Mutating a nanobody against an ABM domain-containing protein

The target was an ABM domain-containing protein from Alphaproteobacteria.

Target sequence: MQARLFMMTLGPGMRDVATAIANEAYQTSKGMPGFVSATYMIFDEAGGEYGSLTVWKTEADANAAAEKLTPWVMQKIGDKFKSPPVIRLAEIHEPA

Starting nanobody, numbered sequentially along the chain: EVQLVESGGGLVQAGGSLRLSCVASGIIFTKGFSAWYRQPPGNERDWVATIDTSKGSEADSVKGRFTVSRDNAKNTLYLQMNSLEPEDTATYYCWDNGYIIWGQGTLVTVSS

Here is the predicted structure of the unmutated complex.
């Protein structure tokens, strides 16, 4: 399985925007092939730092989701990012 | 060593076109998130365009005029800039998410 971490910094006062984006991203993601789970995180509300950890069955599934979701999120709030988002794709190790 | 080197900037008259290039060494653009940002004189850096895997997206202020693309064979990120306006004057920076690095920038000056 593959994990996709997405981290964004929007600045202060942007919590409602961040959670609205997360809600829409979740509805889209859960309907896509290979979707396993999504966790949405608030790291620093004062600095406006938010993230998601999504889990996919395969790397191909995660990449297909990125091709759909990344253009959408950048169109919605890309000009609100205080810095470029951090995106990491990783293989999941499940402990025995 | 990992580096991003932008080129193709210069002086151009309003209505003109430029193509910026960002060549990577020590990393590969074949898959992943890369972006163009610009810093107008005396201002903060602004998002211009993003490409993730194969899908490009451009900021509203440049949509229809600028297009981001990537050539995997040349390990190069491009920004095609058409219908340039004086407000597009800035230093343009390449960003790669895989190594969380910026390029050194290339200056674009658009004169009326």
């Amino acid at each position: 399985m593959q994990a996709r971490l997405f981290m964004m910094t929007l600045g202060p006062g942007m919590r409602d925007v961040a959670t609205a984006i997360a809600n829409e991203a979740y509805q889209t993601s859960k309907g896509m092939p290979g979707f396993v789970s999504a966790t949405y995180m608030i790291f620093d509300e004062a600095g406006g730092e938010y993230g998601s950890l999504t889990v996919w069955k395969t790397e191909a599934d995660a990449n297909a989701a990125a091709e759909k979701l990344t253009p959408w999120v950048m169109q919605k709030i890309g000009d609100k990012f205080k810095s470029p988002p951090v995106i990491r794709l990783a293989e999941i190790h499940e402990p025995a | 060593e990992v580096q991003l080197v932008e080129s193709g900037g210069g002086l151009v008259q309003a209505g003109g076109s430029l193509r910026l290039s960002c060549v990577a060494s020590g990393i590969i653009f074949t898959k992943g998130f890369s972006a163009w940002y610009r810093q107008p004189p005396g201002n903060e850096r602004d998002w211009v365009a993003t490409i993730d895997t194969s899908k490009g997206s451009e900021a509203d202020s440049v949509k229809g005029r600028f297009t981001v693309s990537r050539d995997n064979a040349k390990n190069t990120l491009y920004l095609q800039m058409n219908s340039l306006e004086p407000e597009d004057t800035a230093t343009y920076y390449c960003w790669d998410n895989g190594y969380i690095i910026w390029g050194q920038g290339t200056l674009v000056t658009v004169s009326s």

All structures and outcomes were computed rather than measured, so each change in binding reflects how a prediction rated that variant's interface.

Round 1 combined F33L in the nanobody's CDR1 with K55E in CDR2, and the variant ranked far worse than the starting sequence. In that parent, Phe33 lay against the target's Thr70, Met74, Pro85 and Ile87, while Lys55 rested on Glu67 and Pro71 of a target helix. The variant could not be placed reliably on the target, so its contacts were unknown. Leucine may have filled the aromatic ring's space poorly, and glutamate may have been repelled by the target's Glu67, but the two effects could not be separated.

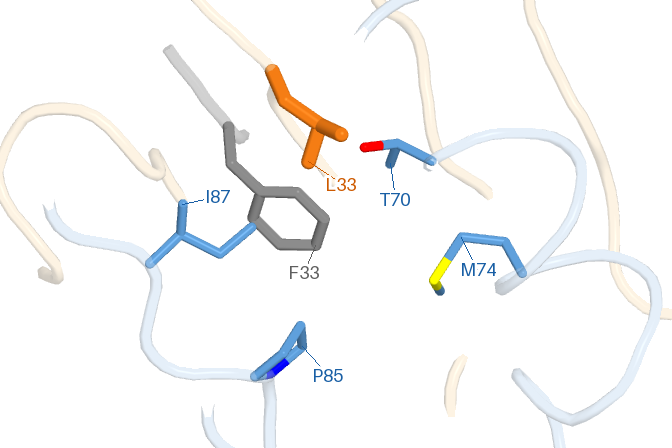
F33L is shown with the target's Thr70, Met74, Pro85 and Ile87, with the old side chain in gray, the new one in orange and target residues in blue. Here and below, any dashes link polar atoms that lie close in one sampled model; the text goes by what most predictions agree on, which may be fewer bonds.

In round 2, the CDR2 mutations S54A and S57L came out behind in the prediction. Ser54 had formed a hydrogen bond with the target's Glu67, and Ser57 had touched Pro71 and bonded to Gln75 along the same helix. Both mutations removed a hydroxyl group, and leucine also added bulk close to the helix. Either change could have mattered, but the modelled complex was too uncertain to show which.

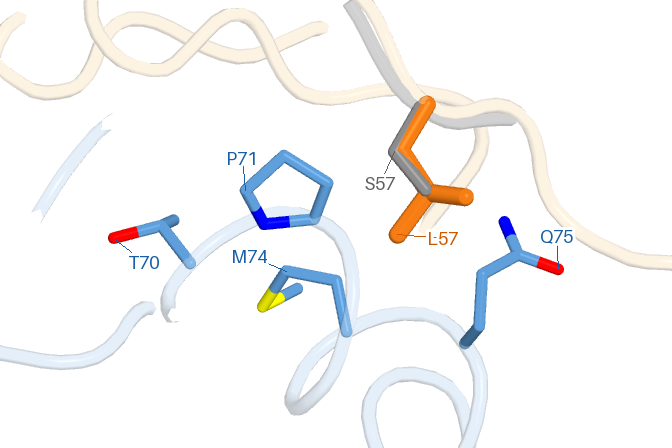
S57L is shown near the target's Thr70, Pro71, Met74 and Gln75, with the variant laid onto the parent's pose.

Round 3 introduced D52E and T53G, also in CDR2, and the pair ranked far better. Asp52 had made a salt bridge to Arg4 on a target strand, touched the target's Ala66 and Thr70, and hydrogen-bonded to that threonine. Glu52 kept all of this and also reached the target's Pro71. Gly53 gave up most of the contact that threonine had made with the target's Glu67. Elsewhere, the nanobody's Asp60 replaced its Lys63 as a hydrogen-bond partner of the target's Gln75, and the nanobody's Asn97 lost contact with the target's Val86.

Glutamate is one methylene longer than aspartate, which may have let it hold the salt bridge while lying more fully along the helix, and a flexible glycine next door may have helped the loop adjust. Neither mutation was tested alone, and both were carried into the new parent sequence.

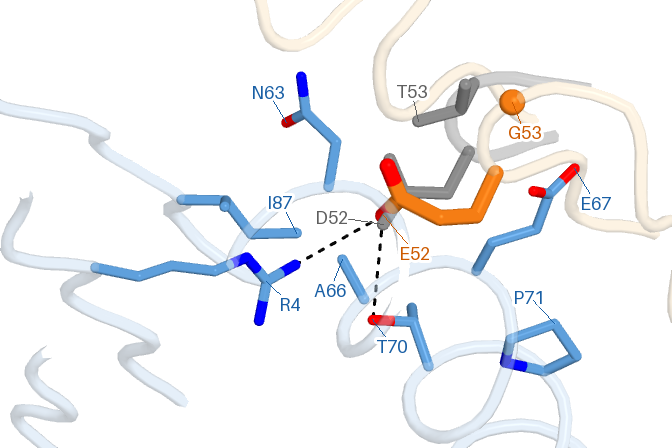
D52E and T53G are shown with target residues including Arg4, Ala66, Glu67, Thr70 and Pro71.

K55R and S57L, paired in round 4, fell far behind this parent in the prediction. Arg55 retained lysine's contacts with the target's Glu67 and Pro71 and added a backbone hydrogen bond with Glu67. Ser57 in the parent had bonded to the target's Gln75 and to the backbone of Pro71, whereas Leu57 simply lay against Pro71, Met74 and Gln75. The nanobody's Glu52 also lost touch with the target's Pro71, and its Glu58 lost a backbone hydrogen bond with the target's Gln75. These losses suggested that added bulk had shifted CDR2 on the helix, although either mutation could have contributed.

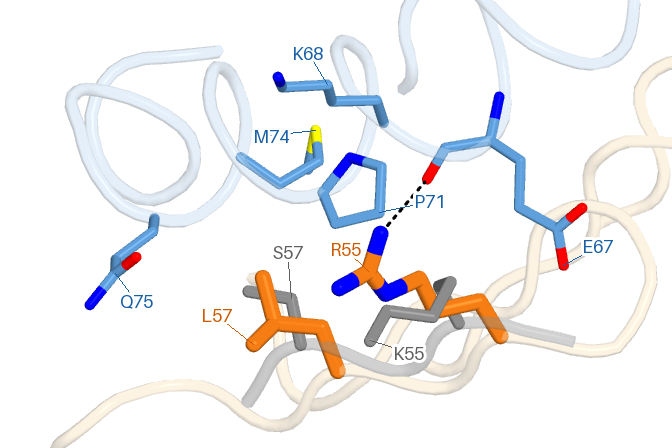
S57L and K55R are shown with the target's Glu67, Lys68, Pro71, Met74 and Gln75.

Round 5 tried S57F together with N97K in CDR3, and the result ranked far worse. No dependable model of the complex emerged. In the parent, Ser57 had hydrogen-bonded to the target helix, and Asn97 had both touched the target's Ile87 and bonded to its backbone. A phenyl ring was plausibly too large for the first site, and a long, charged lysine may have been a poor substitute for a short amide at the second.

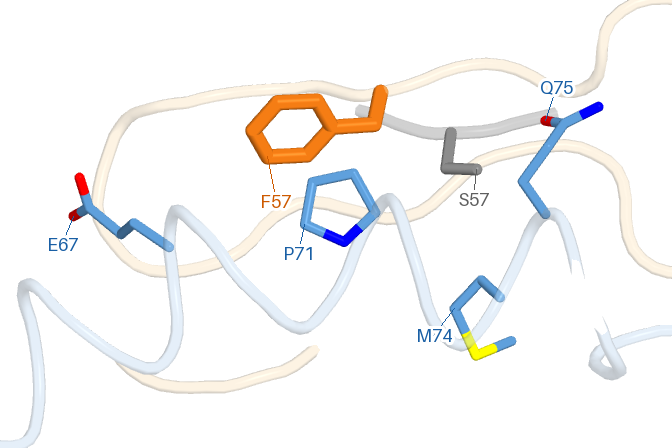
S57F is shown with the target's Glu67, Pro71, Met74 and Gln75.

In round 6, S57A alone came out ahead in the prediction. Alanine kept the contact with the target's Pro71 but gave up serine's hydrogen bonds to that residue's backbone and to the target's Gln75. The nanobody's Lys63 meanwhile settled against that glutamine. The hydroxyl was evidently dispensable, and small size seemed to matter more here. A hydrogen bond at an interface can bring little net benefit, because both partners must first give up bonds to water. S57A joined the parent sequence.

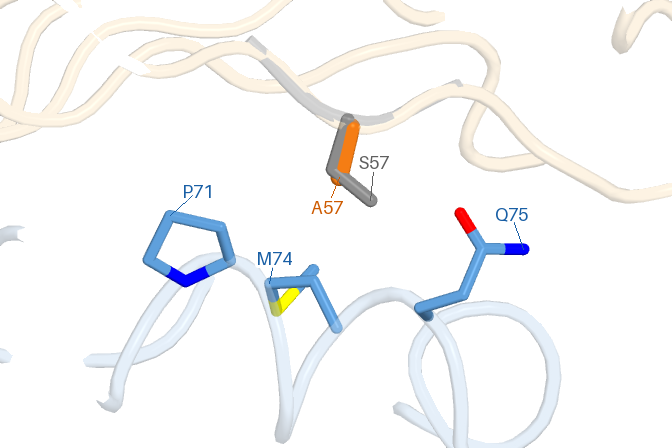
S57A is shown with the target's Pro71, Met74 and Gln75.

Round 7 tested K55T, which left the ranking about the same. Like lysine, Thr55 lay against the target's Glu67 and Pro71, and it added hydrogen bonds with Glu67 through both backbone and side chain. The new bonds brought no clear gain, and the loss of positive charge brought no clear penalty, so lysine did not appear essential here. The parent kept Lys55.

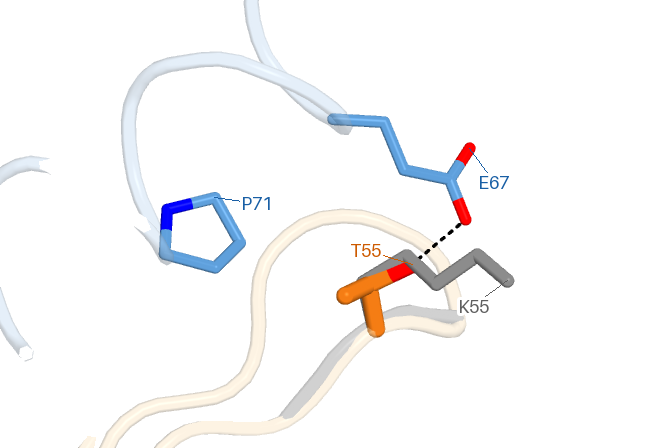
K55T is shown with the target's Glu67 and Pro71.

With F33L and K55Q, the variant of round 8 ranked worse. Phe33 had spanned from Thr70 and Met74 on the target helix across to Pro85 and Ile87, but Leu33 reached only Ile87. Gln55 stayed against the target's Glu67 and lost Pro71. A hydrogen bond from the nanobody's Glu52 to the target's Thr70, which came and went between models, reappeared without making up the difference. The reduced nonpolar contact at position 33 was a likely cause, though glutamine may have shared in it.

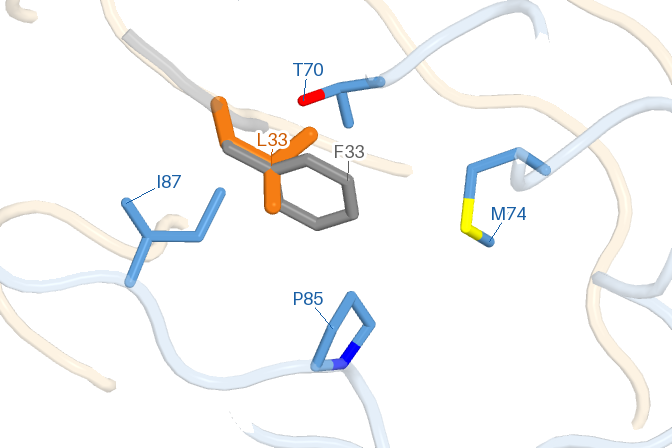
F33L is shown with the target's Thr70, Met74, Pro85 and Ile87.

Round 9 brought together K55H and N97L, and the prediction put the variant far behind the parent. His55 preserved the contacts with the target's Glu67 and Pro71 and gained a hydrogen bond to Glu67. Leu97 still touched the target's Ile87 but could no longer bond to its backbone, and the nanobody's Lys63 came away from the target's Gln75. Leucine resembles asparagine in shape but lacks its amide, so it may have left a polar backbone group on the target strand without a partner. An effect of the histidine could not be excluded.

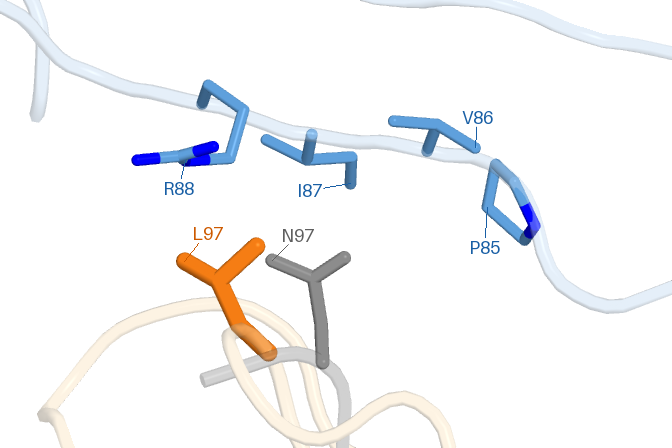
N97L is shown with the target's Pro85, Val86, Ile87 and Arg88.

The CDR3 mutation W95V ranked worse in round 10. Trp95, along with the nanobody's Tyr37 and Trp102, had pressed against Pro84 in a target loop, and the much smaller valine hardly reached it. The nanobody's Asn97 also left the target's Ile87 and bonded to the backbone of Pro85 instead. A new salt bridge from the nanobody's Lys31 to the target's Glu59 did not compensate, nor did the return of the bond from Glu52 to the target's Thr70. Proline rings stack well on aromatic faces, and tryptophan probably supplied a surface that valine could not.

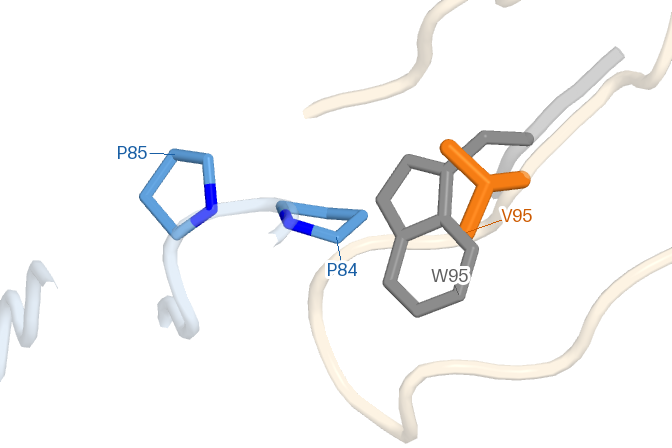
W95V is shown with the target's Pro84 and Pro85.

Round 11 made T50Y and A57Q in CDR2, and this variant came out far behind in the prediction. Thr50 had touched the target's Met74, and Ala57 the target's Pro71. The variant's position on the target was too uncertain for its contacts to be read. Both replacements were considerably larger, so crowding against the helix was a reasonable inference, consistent with the earlier variants that carried leucine or phenylalanine at position 57.

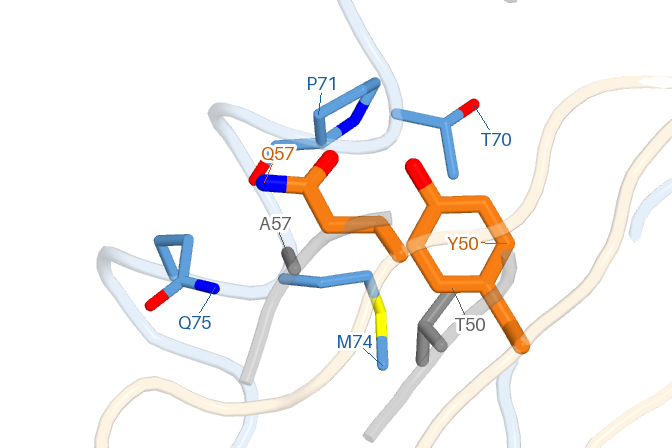
T50Y and A57Q are shown with the target's Thr70, Pro71, Met74 and Gln75.

In round 12, F33E by itself ranked worse than the parent. Glu33 kept contact with the target's Ile87 but lost Thr70, Met74 and Pro85. Hydrogen bonds appeared from the nanobody's Glu52 to the target's Thr70 and from its Asn97 to the backbone of the target's Pro85, without offsetting the loss. This round isolated position 33 and suggested that the largely nonpolar patch opposite it suited a broad ring better than a narrower, charged side chain.

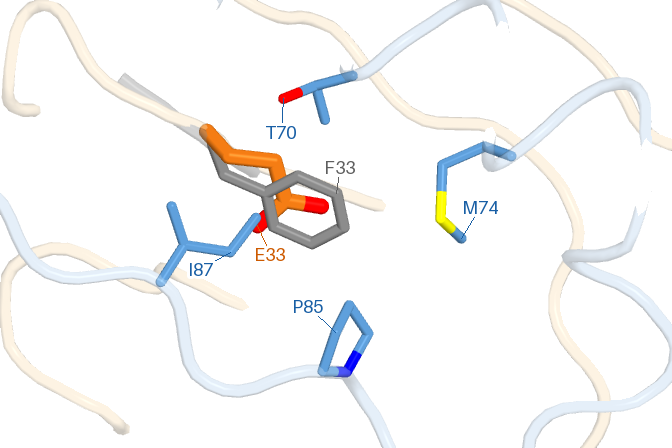
F33E is shown with the target's Thr70, Met74, Pro85 and Ile87.

E52K and G56L followed in round 13 and ranked far worse. In the parent, Glu52 had paired with the target's Arg4 while lying along Ala66, Thr70 and Pro71, and Gly56, also in CDR2, had only grazed the target's Pro71. The prediction found no trustworthy arrangement for the variant. Reversing the charge at position 52 would be expected to turn attraction to the arginine into repulsion, and replacing glycine may also have strained the loop.

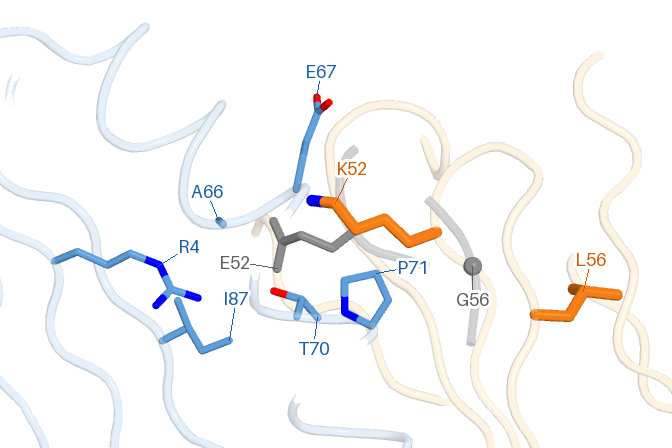
E52K and G56L are shown with the target's Arg4, Ala66, Glu67, Thr70, Pro71 and Ile87.

Round 14 combined F33L with E52F, and the pair landed far behind in the prediction. Of the target residues that Phe33 had covered, Leu33 touched only Pro85. Phe52 lay against the target's Ala66, Glu67 and Thr70, but the salt bridge to Arg4 and the contact with Pro71 were gone. A ring at position 52 apparently could not make up for losing both the charge there and the ring at position 33, although the share of each remained unknown.

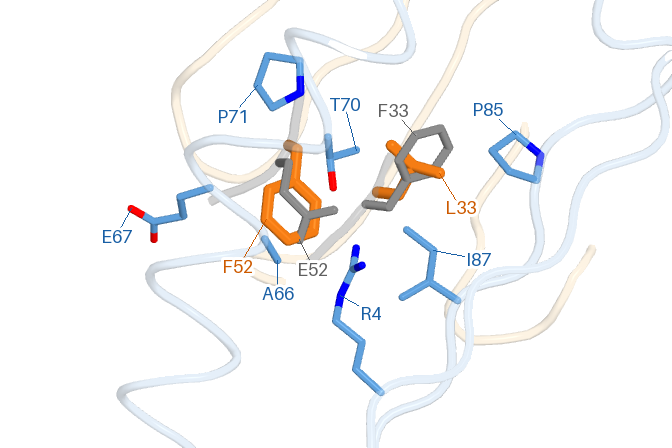
E52F and F33L are shown with the target's Arg4, Ala66, Glu67, Thr70, Pro71, Pro85 and Ile87.

When G56I was made alone in round 15, the design ranked worse. Isoleucine, like glycine, scarcely met the target's Pro71, so the larger side chain added little direct contact. The changes appeared around the target's Gln75, which gained a contact with the nanobody's Ala57 but lost its hydrogen bond to Asp60 and its contact with Lys63 in the framework. Glycine can adopt backbone angles that a branched residue resists, so the effect probably arose through the shape of the loop.

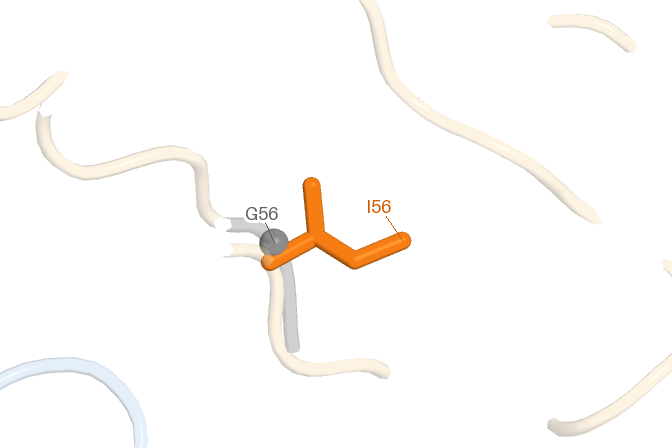
G56I is shown with no target residue close enough to be drawn.

Round 16 paired I28P in CDR1 with I100K in CDR3, and the variant came out ahead in the prediction. Neither isoleucine nor proline at position 28 made lasting contact with the target. Ile100 had rested against the target's Arg88, and Lys100 placed a positive charge near that arginine, which is ordinarily unfavorable. The contacts did not explain the gain, and neither mutation could be credited separately. Both were carried forward.

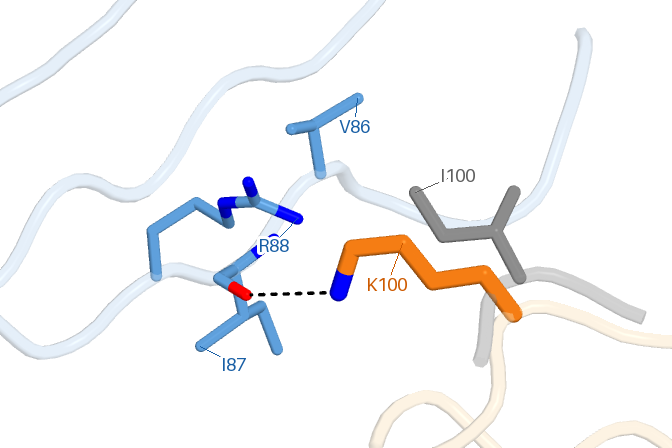
I100K is shown with the target's Val86, Ile87 and Arg88.

The best design overall carried I28P, D52E, T53G, S57A and I100K. It ranked far better than the starting nanobody, and its interface was predicted with confidence.

Final sequence: EVQLVESGGGLVQAGGSLRLSCVASGIPFTKGFSAWYRQPPGNERDWVATIEGSKGAEADSVKGRFTVSRDNAKNTLYLQMNSLEPEDTATYYCWDNGYKIWGQGTLVTVSS

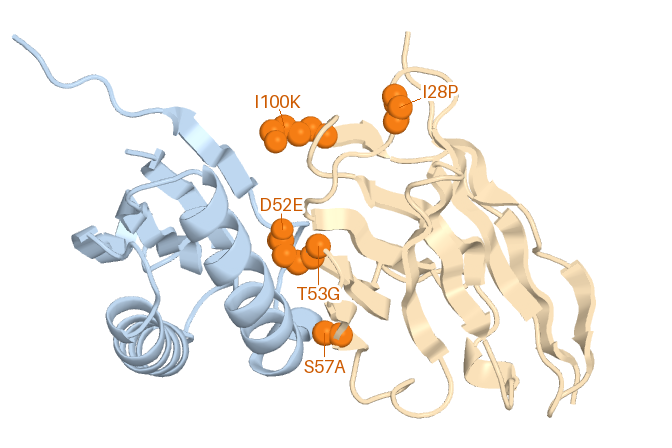
The whole final complex is shown with the target in pale blue, the nanobody in pale orange and the side chains that differ from the start as orange spheres.

Against this target, the predictions favored a binder that covered both the helix running from Ala66 to Gly78 and the loop and strand from Pro84 to Ile87. On the nanobody, aromatic Phe33 bridged these surfaces, and aromatic Trp95 met the target's Pro84 alongside Tyr37 and Trp102, while Trp47 and Thr50 covered the target's Met74. The favored polar residues were glutamate at position 52, introduced with Gly53 and facing the target's Arg4, and asparagine at position 97, whose amide suited the backbone of the target's Ile87. Near the target's Pro71, the predictions preferred small residues, with glycine at position 56 and alanine at position 57. Position 55 accepted threonine as readily as lysine, and Pro28 and Lys100 were supported only as a pair.

The predictions disfavored replacing the rings at positions 33 and 95 with smaller side chains, or adding bulk at position 56. On the less direct evidence of paired mutations, they also argued against large residues at positions 50 and 57, and against losing either the negative charge at position 52 or the amide at position 97.